Designing a minibinder against a DUF302 domain-containing protein

Our target was a DUF302 domain-containing protein from Desulfuromonadaceae.

Target sequence: MTQAEIYQATTNKTLIDYVAALDGAATRRGFTIHNRGNMAMAETYLAHNLPMPADFDLHMIQVCKPEKSSQSFQANIERAPLMPKFIMVFSKEGATRVRFLAYSKELISALVPGDAQFPESLVQTYAVIREMIDEAL

Starting binder sequence: SRFHAIENVYKANRKIHREHPGLPNDIVKKIHDLLQKFIDKIENEEDEKKMFELAEQFEKELKQIMKDYLQ

Modelled complex:
């Protein structure tokens, strides 16, 4: 039984063109990019005086749907460790690569026990995130 | 788009670090504080032309930090 999967996608868009398209796709679904202006890991490392190779362009993109997440935390604050959703975007071998880690319903149940609605609710959110990833490709 | 204006800020920053490896940590912090200030300005701006103007202003102020440091 697979407890987690990494969704993988590829596009010929430049990384920045993809991120702009992803923002549009997310917005159409009521999601926002929570860490706008702080997604580019090369800049994080430069702030620590740790320059990366010129072709290092990893973006860690945290998406959230604020209306749903506010209700989710009110229902059960113990959900919090599983609530952050990150879409990883980076250039590799001439293309923009997208990666998204998602947990199985069974793992979510095990990690947040006694919460009958959370596993299905989170898996539904994962499905919506995969839709926005695909739309932006 | 806003993301392209932000990328121009990042490009200017990466260029300075590439041209001047081994900057003192206090200079790196000064540059980072400036960068965060302009990223915040661009995030709060709604006019795309002004977003790109902010990116250009960041580059000018960044060059001034480097001019002061290198003298």
């Amino acid at each position: 039984m697979t407890q987690a999967e990494i969704y993988q996608a590829t596009t010929n868009k430049t990384l920045i063109d993809y991120v702009a398209a992803l923002d549009g796709a997310a917005t159409r679904r009521g999601f926002t990019i929570h860490n706008r202006g702080n997604m580019a890991m090369a800049e994080t490392y430069l702030a620590h005086n740790l320059p990366m190779p010129a072709d290092f362009d990893l973006h860690m993109i945290q998406v959230c749907k604020p209306e749903k997440s506010s209700q989710s935390f009110q229902a059960n604050i113990e959900r919090a460790p599983l609530m952050p959703k990150f879409i990883m975007v980076f250039s590799k071998e001439g293309a923009t690569r997208v990666r998204f880690l998602a947990y199985s319903k069974e793992l979510i149940s095990a990690l947040v026990p006694g919460d009958a609605q959370f596993p299905e609710s989170l898996v539904q959110t994962y499905a919506v995130i995969r839709e926005m990833i695909d739309e932006a490709l | 788009s806003r993301f392209h204006a932000i990328e121009n800020v990042y490009k200017a920053n990466r260029k300075i670090h590439r041209e001047h490896p081994g900057l003192p940590n206090d200079i790196v912090k000064k540059i980072h504080d400036l960068l965060q200030k302009f990223i915040d300005k661009i995030e709060n701006e709604e006019d795309e032309k002004k977003m790109f103007e902010l990116a250009e202003q960041f580059e000018k102020e960044l060059k001034q930090i480097m001019k002061d440091y290198l003298q």

Every structure and every effect on binding described here was computed, not measured.

The first step combined N13→W and V28→Y. The binder's N13 had hydrogen-bonded to target E43, and its V28 had rested against target A47 and N49. The predicted binding outlook was strongly negative. The variant could not be placed reliably on the target. Perhaps the large rings did not fit, but neither could be blamed alone.

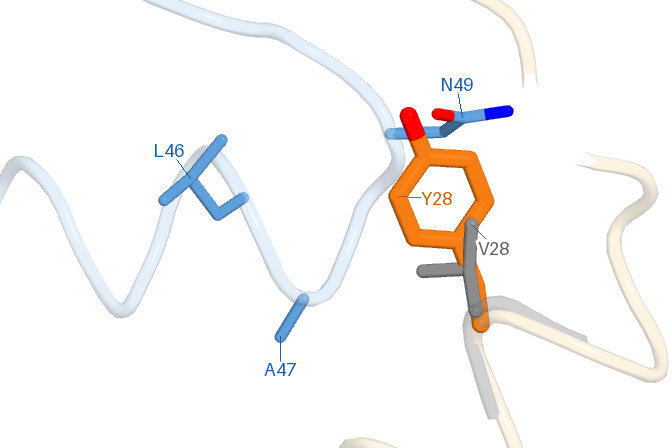
V28→Y laid onto the earlier design's pose near target L46, A47 and N49, with the old side chain gray, the new one orange and target residues blue. In every panel, a dashed line is a polar contact in that particular model; the text counts only contacts that most of the models share.

Next came F3→Y, Y10→R and L35→F. In the binder's first helix, F3 had sat against target V19, A20, D23, R36 and M39, while Y10 had touched A40 and E43 and hydrogen-bonded to the G37 backbone. L35, in the second helix, had grazed target E43. Our model suggested that this set hindered recognition. It gave no dependable arrangement of the complex, so the cause stayed open.

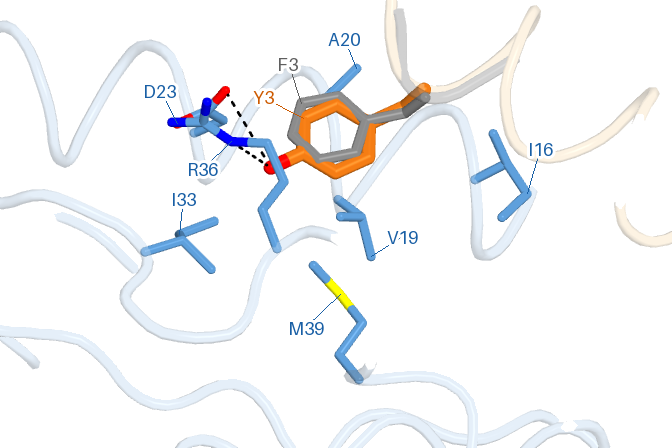
F3→Y among target V19, A20, D23, R36 and M39.

Then we had R2→E, where the binder's arginine had lain close to another positive charge, target R36. With this substitution, engagement was predicted to be enhanced, and the variant became the working design. E2 formed a salt bridge with R36. Turning repulsion into attraction probably explained the gain, even though binder E43 lost its own bridge to R36 and binder R14 lost its packing against target L46.

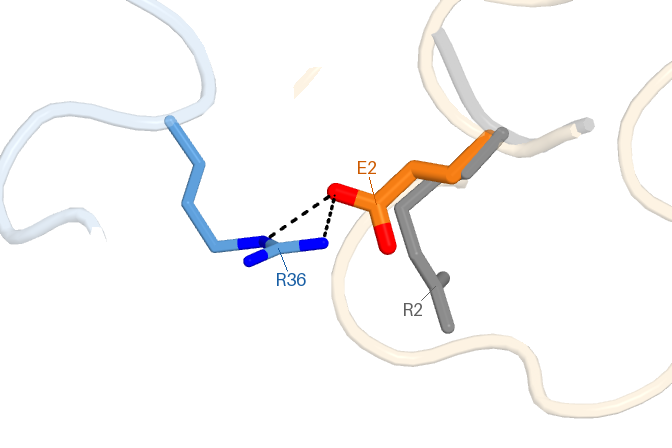
R2→E beside target R36.

F3→E replaced the ring lying on the target patch around V19, A20 and M39. In the modelled complex, this variant bound less favorably than the working design. The glutamate bridged to target R36, but it gave up V19 and M39 and brought a negative charge near D23. The salt bridge apparently could not pay for that repulsion and the lost nonpolar contact.

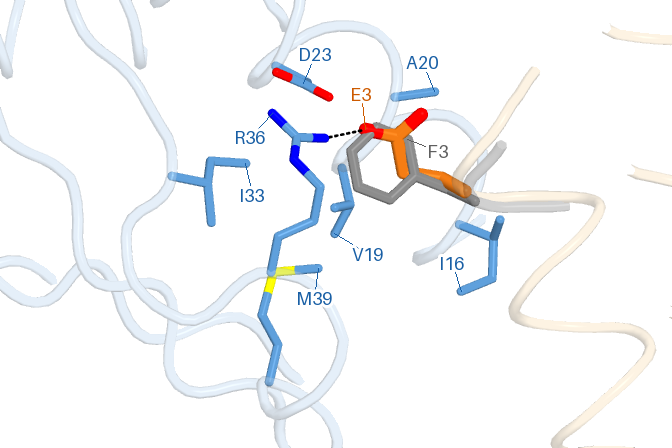
F3→E with target V19, A20, D23, R36 and M39.

The following step paired E2→Q with F3→S, changing both the partner of target R36 and that same ring. So altered, the binder was expected to bind far less readily. Q2 only brushed R36, and S3 reached just target A20. Losing the charge pair and most of the packing together was the likely cause.

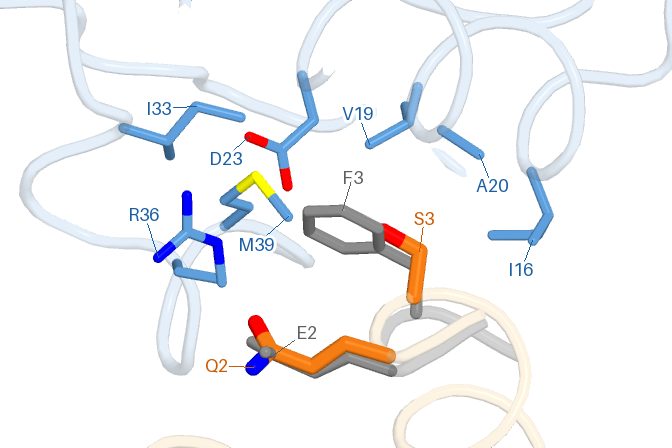
F3→S and E2→Q near target A20, D23, R36 and M39.

E7→L changed a first-helix glutamate that had leaned on target I16. Here the computed outlook for binding was negative. Leucine might seem the natural partner for isoleucine, and it did keep that contact, but it added no other. The contacts did not explain the decline.

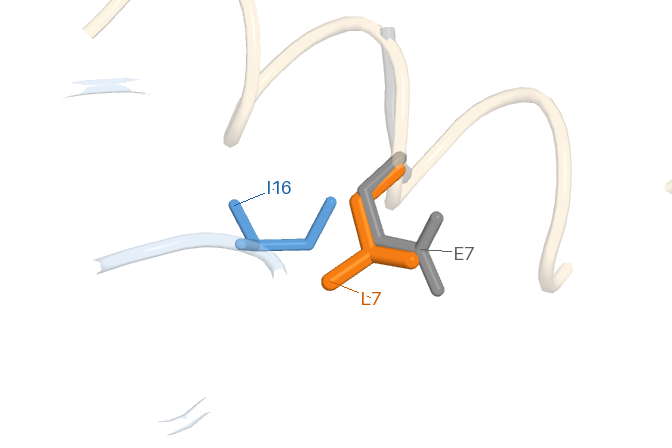
E7→L beside target I16.

E7→F then arrived with R14→H and L23→S. Besides E7 on target I16, this involved R14, which had a salt bridge to target E43, and the loop residue L23, whose backbone had hydrogen-bonded to target N49. Our model suggested that recognition was severely hindered. No trustworthy placement emerged. A shorter, mostly neutral histidine could have lost the bridge, but its effect was not separable from the others.

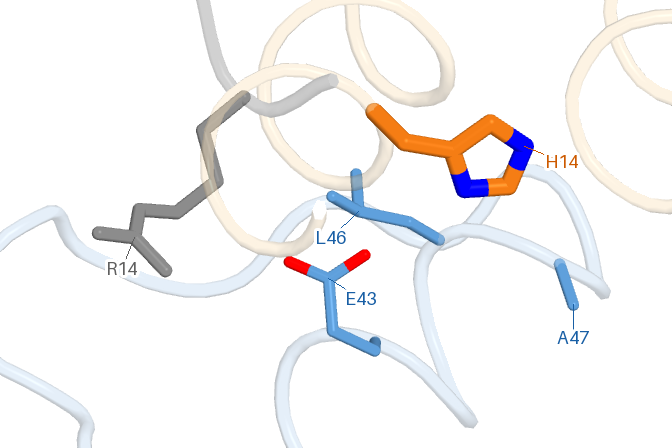
R14→H laid onto the earlier design's pose, near target E43, L46 and A47.

F3→W and L23→T revisited the ring on the V19 patch of the target and the loop beside its N49. With both in place, engagement was predicted to be impaired. Yet tryptophan kept the old contacts, reached target I33 and hydrogen-bonded to D23, and threonine preserved the backbone bond. Nothing there accounted for the loss, a reminder that more contacts need not make a better design.

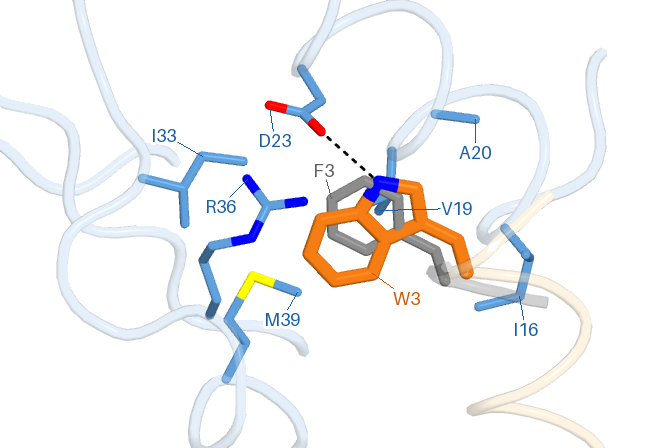
F3→W among target V19, D23, I33, R36 and M39.

Further along the first helix, H17→I replaced a histidine lying against target L46. In the computed complex, the variant bound less favorably than the working design. Isoleucine still touched L46, so the reason was unclear. As with E7→L, simply matching a greasy target residue with an aliphatic side chain had not helped.

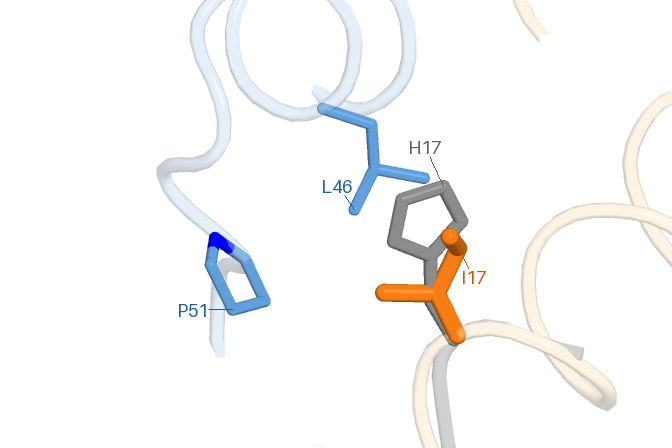
H17→I near target L46 and P51.

Now consider I6→M, E7→Y and Q36→N. The binder's I6 had made no steady contact, E7 had touched target I16, and Q36 had skimmed target G37. Carrying these, the binder was predicted to bind more readily, and all three entered the working design. M6 settled against G37, Y7 stayed on I16, and N36 had no lasting partner. Binder R14 lost its bridge to target E43, and binder E43 lost a bond to the G37 backbone. The reach of methionine or the broad face of tyrosine may have outweighed those losses, though neither was tried alone.

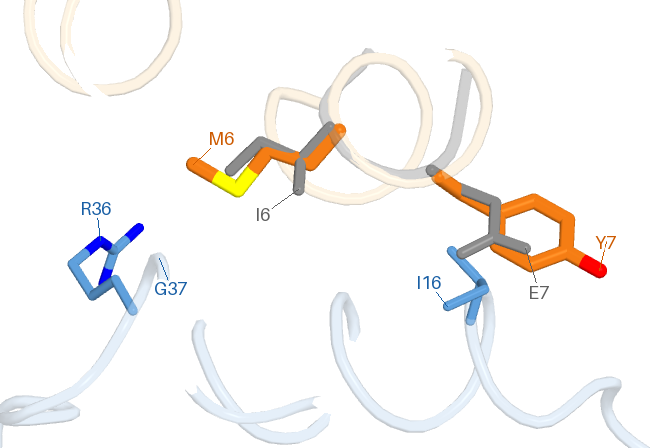
E7→Y and I6→M with target I16, R36 and G37.

R14→K and E43→R changed two binder residues by then only loosely engaged, the first with target E43 and L46, the second with target R36 and G37. The predicted binding outlook was negative. K14 found a hydrogen bond to the target's F56 backbone, while R43 stayed at the margin. A positive charge near target R36 may again have been unwelcome, although the contacts did not establish that.

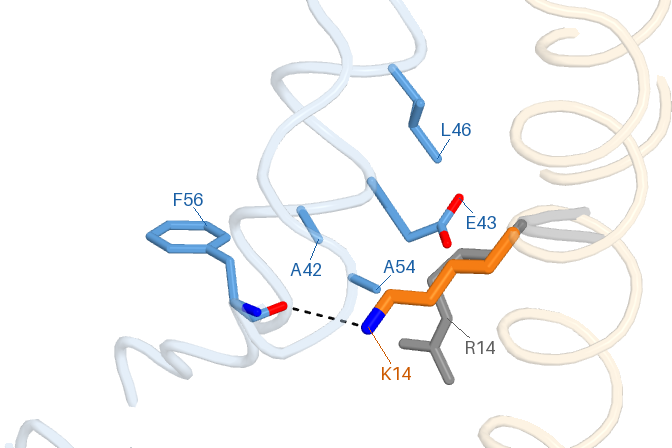
R14→K near target A42, E43, L46 and F56.

Next were S1→D, L23→V and I39→F. S1 had lightly touched target A20, L23 had made its backbone bond to target N49, and I39 had lain on target G37. Our model suggested that recognition suffered greatly. Those contacts all persisted, and binder R14 even gained target A42 and the P53 and F56 backbones. However, binder F3 came off R36 and M6 came off G37. The bulkier F39 might have shifted its neighbors, but that was only an inference.

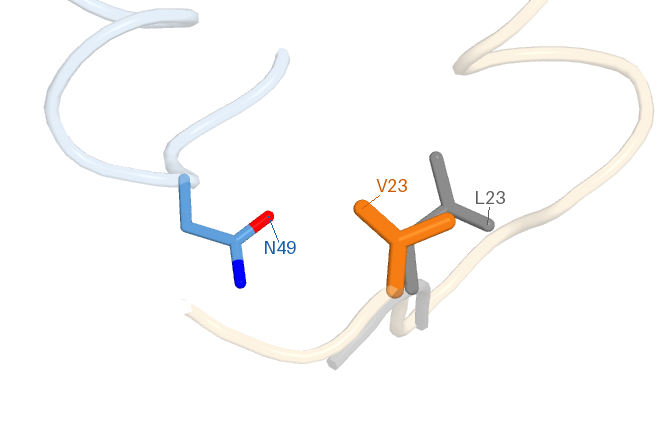
L23→V beside target N49.

Y10→R then appeared with L35→R. Y10 had bonded to the target's G37 backbone and touched A40 and E43, whereas L35 had scarcely reached E43. With this pair, engagement was predicted to be enhanced, and both joined the working design. R10 kept the packing and hydrogen-bonded to target H59. R35 took over the G37 bond, added one to N38 and formed a salt bridge with target E43. Binder R14 also gained target A42 and the P53 and F56 backbones. Recall that Y10→R had fared poorly in other company. It may have needed R35 to replace the bond that tyrosine supplied, though no step isolated either arginine.

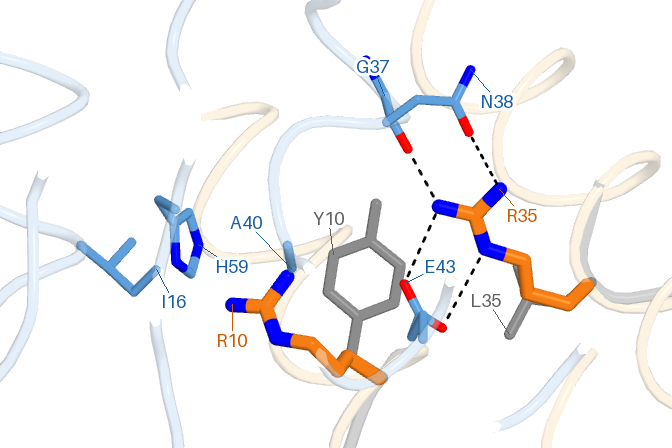
Y10→R and L35→R with target G37, N38, A40, E43 and H59.

F3→L, M6→I and V28→Q altered the residues covering, respectively, the target's V19 patch, its G37, and its A47 and N49. In the modelled complex, this variant bound far less favorably than the working design. Its position on the target was uncertain. Several nonpolar contacts may have weakened at once, but there was no reliable structure to check.

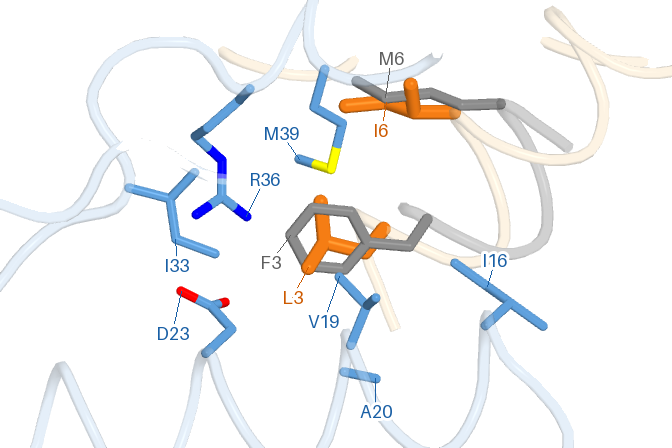
F3→L and M6→I near target V19, A20, R36 and M39.

N13→D put an acid in place of an amide that had hydrogen-bonded to target E43 and touched L46. So changed, the binder was expected to bind much less readily. D13 set a negative charge beside E43, and binder R35 lost its bonds to target G37 and N38. Aspartate has nearly the shape of asparagine, so trading a hydrogen-bond donor for a repelling charge was the probable cause.

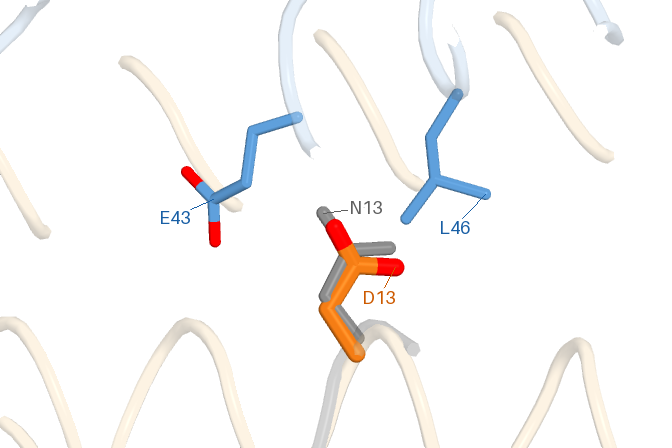
N13→D beside target E43 and L46.

E2→L, M6→E and I39→F changed the salt-bridge partner of target R36 and two residues resting on target G37. The computed binding outlook was strongly negative. L2 lay against R36 without the charge pairing, E6 left G37, and F39 stayed on it. Binder F3 and R10 gained contacts, while H4 lost target I16 and R35 lost target N38. The missing bridge and methionine plausibly contributed, though the blame could not be divided.

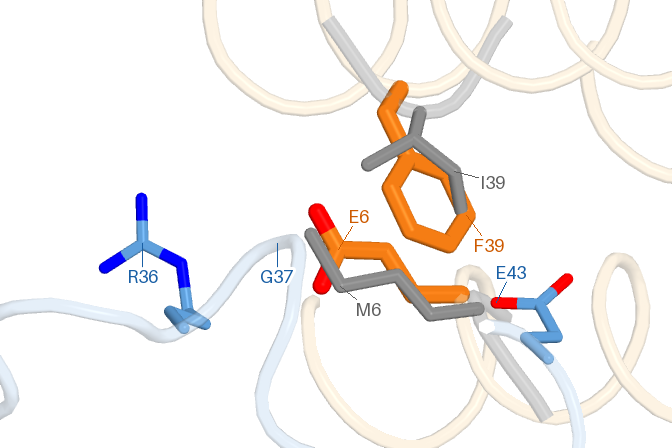
M6→E and I39→F near target R36, G37 and E43.

The best design overall therefore carried R2→E, I6→M, E7→Y, Y10→R, L35→R and Q36→N. It was predicted to bind far better than the starting binder, with a confidently modelled interface.

Final binder sequence: SEFHAMYNVRKANRKIHREHPGLPNDIVKKIHDLRNKFIDKIENEEDEKKMFELAEQFEKELKQIMKDYLQ

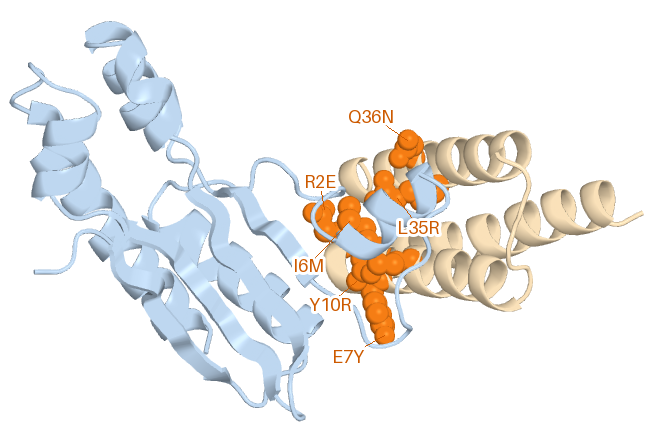
The whole final complex, with the target pale blue, the binder pale orange and the side chains that differ from the start as orange spheres.

So what did this target want? The predictions favored an acid at binder position 2, facing target R36, and a neutral hydrogen-bond donor, asparagine, at 13, facing target E43. At 3 they favored phenylalanine on the patch around target V19, A20 and M39, and every variant that replaced it fared worse. Single substitutions supported each of those choices. Methionine at 6 on target G37 and tyrosine at 7 on target I16 were favored as part of a group, and arginines at 10 and 35 as a pair, bonding to target H59, G37, N38 and E43.

Around these, the best design kept H4 on target I16 and D17, R14 reaching the backbone of the target's M52, P53 and F56, and H17 on L46. Its L23, N25, V28 and H32 met the region of target A47 and N49, and I39 stayed on G37. The predictions argued against like charges near target R36, D23 or E43, and against leucine at 7 or isoleucine at 17. More tentatively, since these came only in combinations, they also disfavored large rings at 13, 28 and 39.